# Nanobody design review: the Peribacillus DUF2624 domain-containing protein

Target, a DUF2624 domain-containing protein from Peribacillus: MKFYEMMVNQKINNIKRDELLKIGRQYGVILSPEHAEKIASILNGKNINIFDPQQRQQVIQNIAAIAGKKTALQIESIFNKLT

Starting nanobody, numbered sequentially along the chain: AVQLQASGGGFVQPGGSLRLSCAASGFISGRYALGWFRQAPGKEREFVSAIGLAFFDTYYADSVKGRFTISRDNSKNTVYLQMNSLRAEDTATYYCARALLRFDGYGRVRLVADVWGQGTQVTVSS

Structure prediction before any mutation:
Amino acid sequence: MKFYEMMVNQKINNIKRDELLKIGRQYGVILSPEHAEKIASILNGKNINIFDPQQRQQVIQNIAAIAGKKTALQIESIFNKLT
Amino acid sequence: AVQLQASGGGFVQPGGSLRLSCAASGFISGRYALGWFRQAPGKEREFVSAIGLAFFDTYYADSVKGRFTISRDNSKNTVYLQMNSLRAEDTATYYCARALLRFDGYGRVRLVADVWGQGTQVTVSS
């Protein structure tokens, strides 16, 4: 795994609510604190590889189930820019 | 193609401040960092500071930590280097660069630049 991919996955798998809010704003994505908390809990500690299309899509589906379709599409836009 | 335009250099007394700007034209993916390297006459180009484009984390050479601050303006695709407490040893041509992050094999992160802007001169002298 390339250094960049390892760095991205490590960040994603350890991300906290406030960090997600801040990074989201930099990408032009405004999340509610409640949605950011739910998304962080989906991502944290799960050993996700967002460079694997199947794992990435499963994460987006899980986000949609918890925080809604609009929010899931916003997170997907960030993941697309990372990959 | 990506083009990098550096500006903001000048003459300053020791202890003074300057702010460098690097404007990027064209798309730069999150795989890259934007940053600054410098070269004094007769010396190799050395890393100064960078900001990652994925998560906006910042990196500094030990020689500039606490004196230089790198920042980014999301709306203008521009990276800034605020240089405070300038010293004679900071005299150099400063280059903006696009770089990739790499391991050096010992767990340290290093930057490998593949696109360079033109240099801007910083001269610190009494």

Every structure and binding outcome described here was predicted by computation, and none was measured.

## CDR2 and the target's helices

The first step was F55Y, in CDR2, where the binder's F55 lay against target residues V8, K11, I12, I23 and L82. Predicted binding under this change was severely impaired, and F55 stayed. The variant could not be placed reliably on the target. Tyrosine adds only a hydroxyl, which suggests that this largely nonpolar site lacked either room or a hydrogen-bond partner for it.

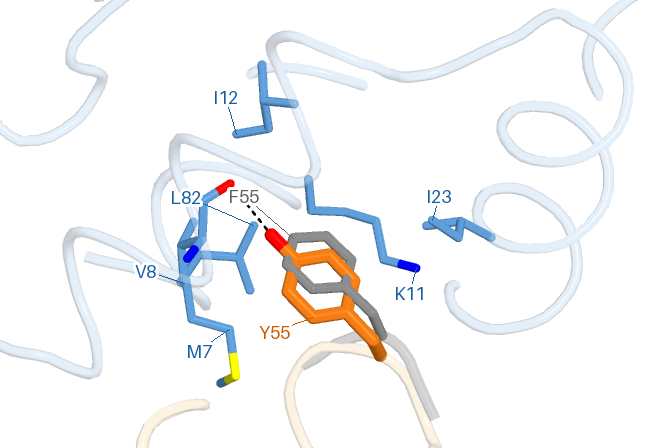
F55Y among target M7, V8, K11, I12, I23 and L82, with the old side chain gray, the new one orange and target residues blue. The close-ups each come from a single predicted structure, whose polar contacts are dashed; only those that persist from model to model count as bonds in the text.

F56K changed the neighboring ring, which rested on target Q26 and Y27. The variant's predicted affinity decreased, and the change was dropped. K56 touched only Q26. Binder L53 and A54 gained backbone hydrogen bonds to Q26 while R72 lost its bond there; F55 exchanged target I12 for M7, and L101 lost M7. Lysine's positive charge may have suited this spot poorly, though the rearrangement obscured the cause.

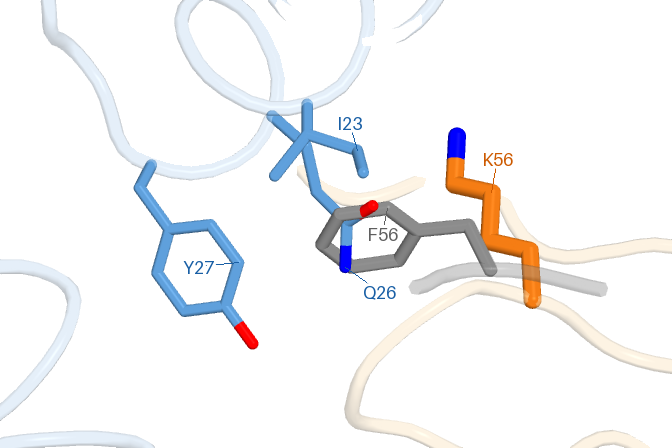
F56K beside target I23, Q26 and Y27.

## CDR1 and CDR3 near target F3 and Y4

G30P replaced a CDR1 glycine that only grazed target Y4. With proline there, binding was expected to increase over the starting design, and this variant became the parent sequence for further changes. P30 made only glancing contact with target Y4, K81 and L82. Because proline restricts the backbone, a steadier loop seems a likelier explanation than added packing.

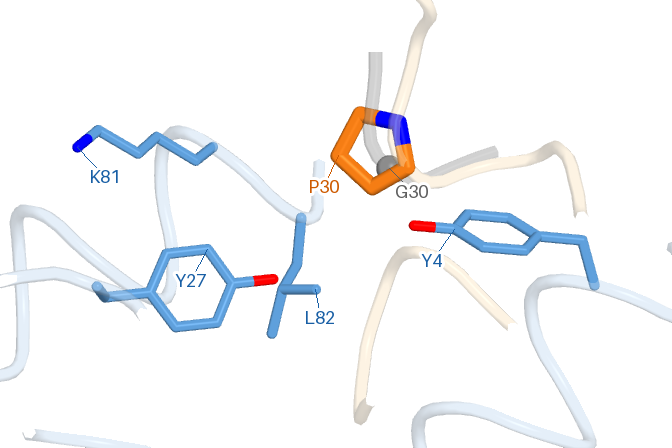
G30P with target Y4, Y27, K81 and L82.

In CDR3, F103D put an acid in place of a ring that leaned on target F3 and M6. Carrying it, the binder improved in predicted binding, and D103 joined P30 in the parent sequence. The aspartate still touched F3 but no longer M6. The contacts did not explain the gain; perhaps the position was exposed enough to favor a well-solvated side chain.

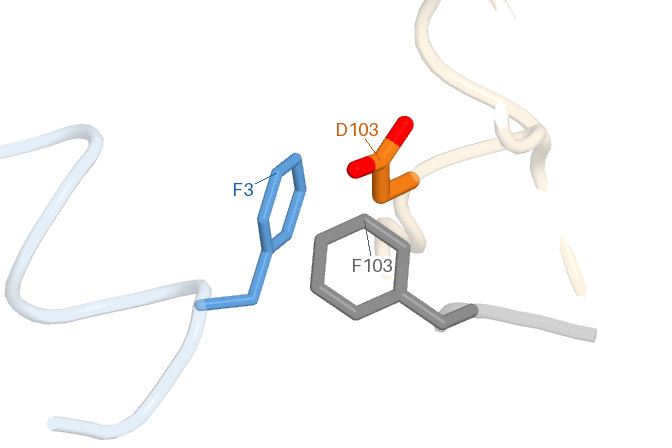
F103D beside target F3, with the old binder laid onto the new pose.

R31S shortened the CDR1 arginine that lay against target Y4. The variant was modelled as equivalent to the parent sequence, which kept R31. Serine maintained the Y4 contact, suggesting that neither arginine's length nor its positive charge was needed there.

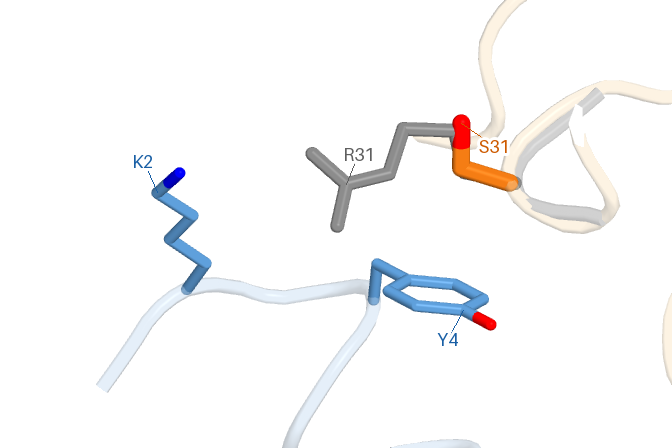
R31S near target K2 and Y4.

## CDR2 around target I23, Q26 and Y27

The next step, F55Q, exchanged the ring touching target V8, K11, I12, I23 and L82 for a polar amide. Computed affinity worsened sharply, and the change was set aside. No dependable bound structure emerged. Like tyrosine, glutamine probably brought polarity into a site that favored a plain hydrocarbon surface, and it also gave up the ring's shape.

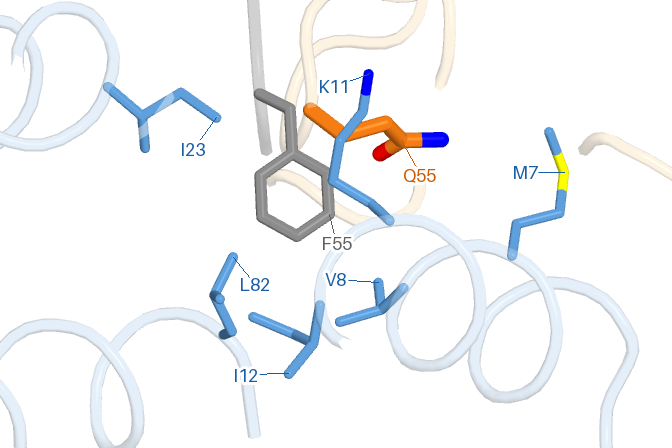
F55Q among target M7, V8, K11, I12, I23 and L82.

F56N returned to the adjacent phenylalanine, which in the current parent sequence contacted target I23, Q26 and Y27. Predicted binding under F56N improved, and the change was carried forward. N56 touched Q26 alone. Binder L53 and A54 gained backbone hydrogen bonds to Q26 and R31 reached target M1, while F55 lost I12 and R72 lost its bond to Q26. Much of this had also happened with F56K, so the new bonds alone could not explain the gain. A neutral polar residue may have allowed the arrangement without the cost of lysine's charge.

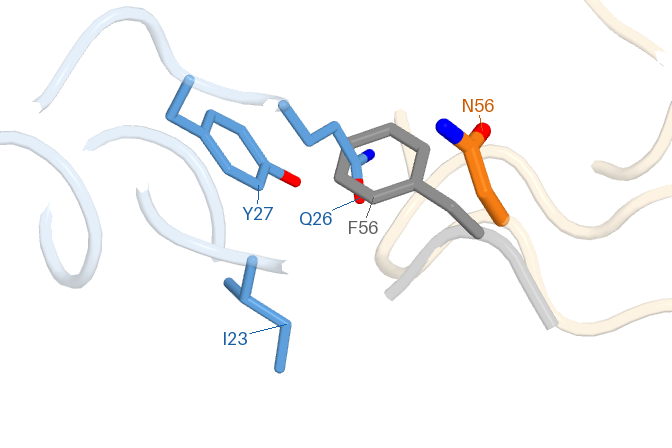
F56N beside target I23, Q26 and Y27.

A54M enlarged a binder alanine whose backbone formed hydrogen bonds with target Q26 and Y27. The variant's predicted affinity fell steeply, so A54 remained. The complex was too uncertain for its contacts to be read. A backbone held so close to the target plausibly left little room for a longer side chain.

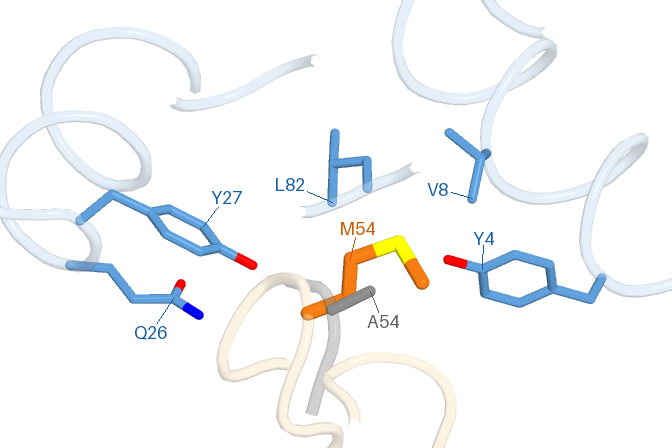
A54M with target Y4, V8, Q26, Y27 and L82.

N56H put an imidazole where the binder's asparagine rested on target Q26. With histidine in place, binding was expected to stay level with the parent sequence, which retained N56. H56 kept the contact and added a hydrogen bond to Q26, while binder R31 lost target M1. The extra bond may have done little more than replace one to water.

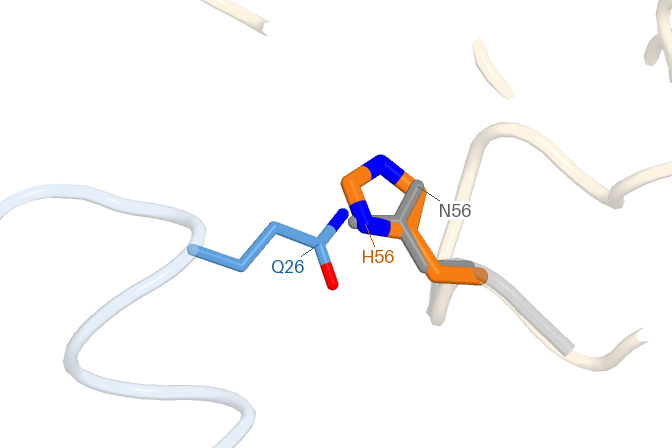
N56H next to target Q26.

## Positions along CDR3 and CDR2

V112E introduced a charge at a CDR3 position with no consistent target contact. Carrying it, the binder was essentially unchanged in predicted binding, and V112 was kept. E112 also found no lasting partner, and binder R31 lost its contact with target M1. The position probably lay too far from the target for its chemistry to matter much.

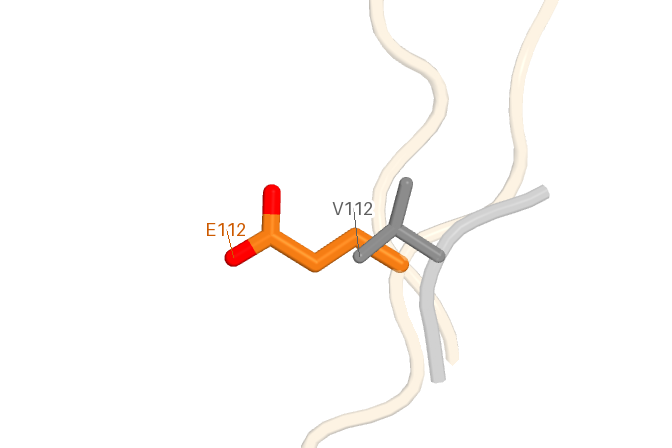
V112E, with no target residue close enough to be drawn.

N56S trimmed the binder side chain lying against target Q26. In the predictions, the variant behaved much like the parent sequence and was not adopted. S56 hydrogen-bonded to Q26 instead of packing against it; binder R31 lost target M1, and framework residue N74 lost Q26. A small polar group apparently served about as well as the amide.

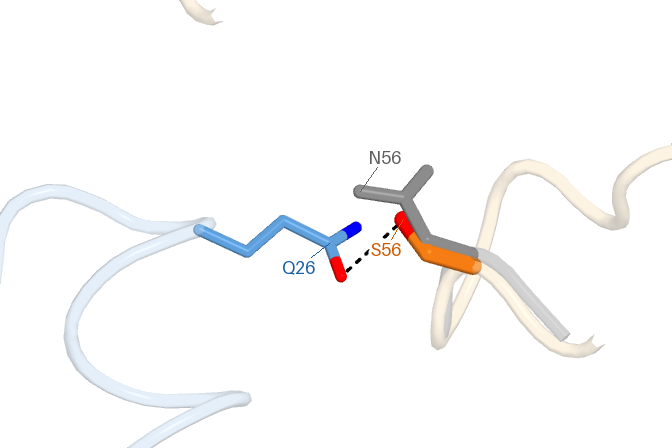
N56S next to target Q26.

D57S removed a CDR2 carboxylate that formed a salt bridge with target K11 but also sat near the negatively charged target E19. Computed affinity was maintained, and D57 stayed. Serine had no persistent contact, and binder L101 lost target F3. Removing an attraction and a repulsion together may have left the balance about even.

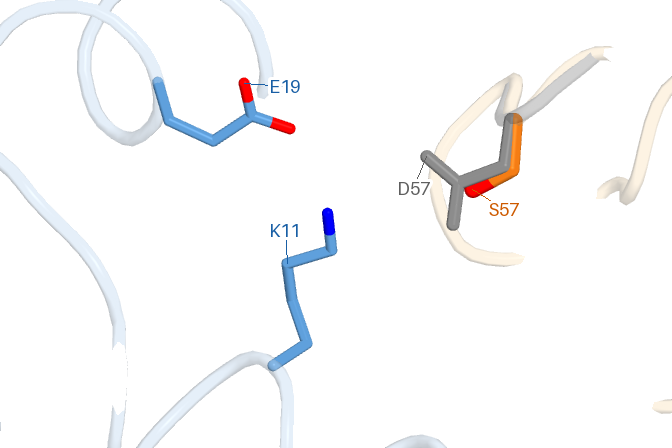
D57S with target K11 and E19.

A54L placed a branched hydrophobic side chain on the binder residue whose backbone bonded to target Q26 and Y27. Predicted binding under this change was greatly impaired, and alanine was retained. The variant had no trustworthy placement on the target. Leucine and methionine differ in shape and flexibility yet fared alike, pointing to bulk as the likely problem.

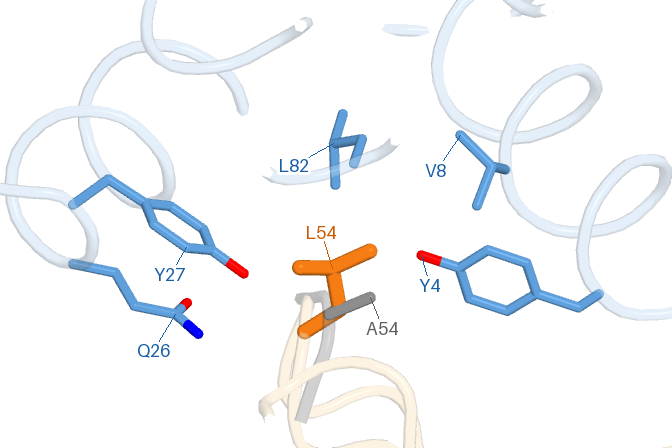
A54L with target Y4, V8, Q26, Y27 and L82.

N56Q lengthened by one methylene the binder amide that touched target Q26. The variant's predicted affinity held about steady, leaving the parent sequence in place. Q56 still lay against Q26, although binder R31 lost target M1. Together with histidine and serine, this suggested that position 56 favored a neutral polar group without demanding a particular size.

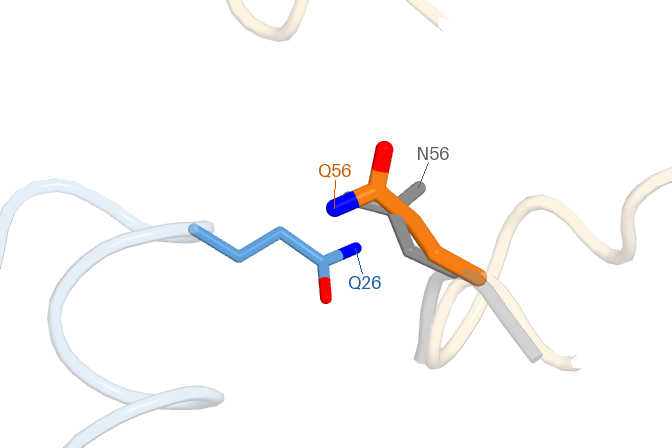
N56Q next to target Q26.

R102L swapped a CDR3 arginine that only brushed target F3 for a nonpolar residue. After this change, binding was expected to remain level with the parent sequence, so R102 stayed. Leucine's contact with F3 was just as faint, while binder R31 lost target M1 and L101 lost F3. Added hydrophobicity presumably offered little where the side chain hardly met the target.

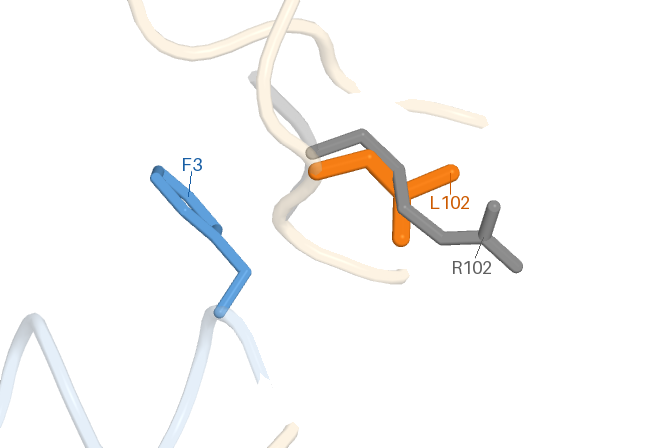
R102L near target F3.

## The CDR2 and CDR1 contact surfaces

L53V shortened a CDR2 leucine that engaged target Q26 through a backbone hydrogen bond. Carrying valine, the binder was about unchanged in modelled binding, and the parent sequence kept L53. V53 made the same bond. A contact made by the main chain could probably survive a conservative change of side chain.

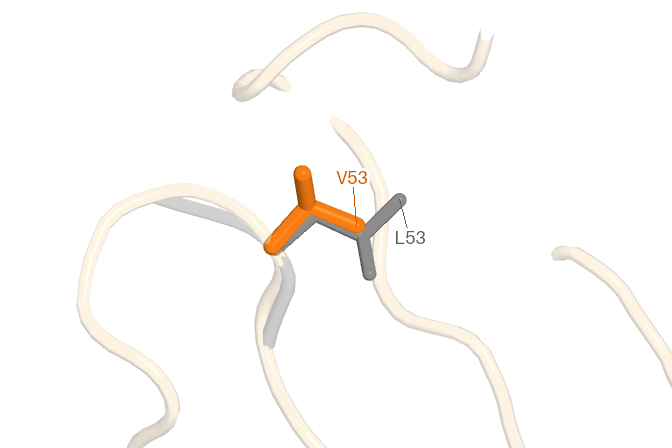
L53V, with no target residue near enough to be shown.

F55Q was then tried in the parent sequence containing N56, where the ring contacted target V8, K11, I23 and L82. The variant was predicted to be a badly compromised binder and was dropped. Once more, no reliable complex was obtained. The altered contacts around target Q26 had apparently not eased the dependence on this phenylalanine.

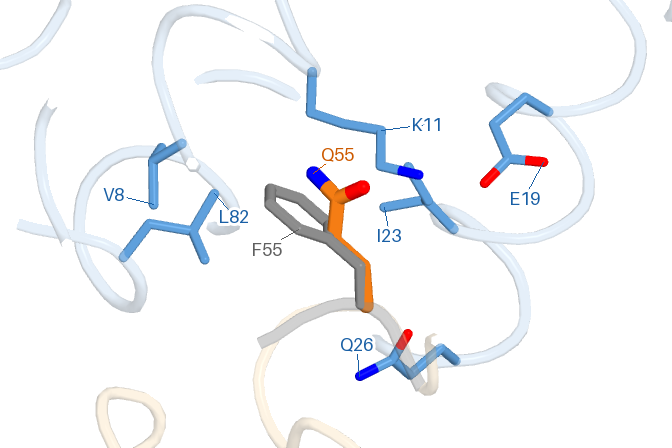
F55Q with target V8, K11, E19, I23, Q26 and L82, the variant laid onto the earlier design's pose.

R31D reversed the charge of the CDR1 residue resting on target M1 and Y4. Computed affinity worsened greatly, and R31 was kept. D31 touched only Y4; binder N74 lost target Q26, and D57 no longer sat close to target E19. Serine had been tolerated here in an earlier parent sequence, and other variants had lost M1 harmlessly, so the negative charge was the likelier cause. Repulsion from the target's nearby C-terminus at T83 was possible, but the contacts did not establish it.

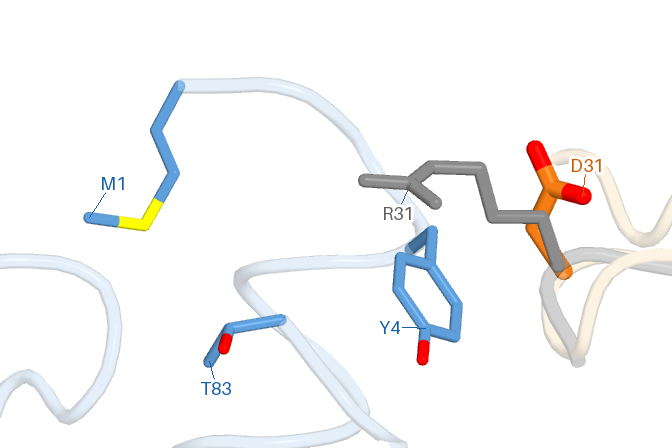
R31D with target M1, Y4 and T83.

## The whole interface

The best design in the series combined G30P, F103D and F56N. Its predicted binding was far better than that of the starting nanobody, and its interface was modelled with confidence.

Final sequence: AVQLQASGGGFVQPGGSLRLSCAASGFISPRYALGWFRQAPGKEREFVSAIGLAFNDTYYADSVKGRFTISRDNSKNTVYLQMNSLRAEDTATYYCARALLRDDGYGRVRLVADVWGQGTQVTVSS

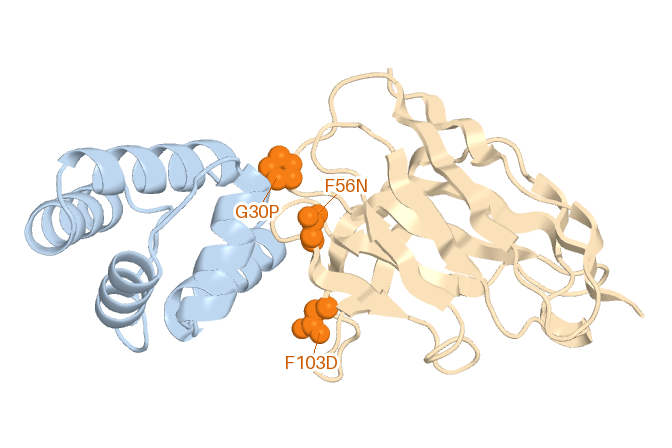
The final complex, with the target pale blue, the binder pale orange and side chains that differ from the start as orange spheres.

The predictions favored an interface built around CDR2. Binder F55 supplied a nonpolar ring against target V8, K11, I23 and L82, while the backbones of L53 and a small A54 bonded to target Q26, with A54 also reaching Y27. Position 53 accepted leucine or valine. Position 56 did best with a neutral polar side chain, and asparagine, histidine, serine and glutamine were about equal.

Outside CDR2, the predictions favored proline over glycine at binder position 30, aspartate over phenylalanine at 103, and arginine or serine at 31 against target Y4. Binder L101 and V109 provided hydrophobic contact with target F3, though neither was varied. Positions 57, 102 and 112 each tolerated the one substitution tried. The changes to avoid, for predicted binding, were added polarity at 55, bulk at 54, aspartate at 31 and, less severely, lysine at 56.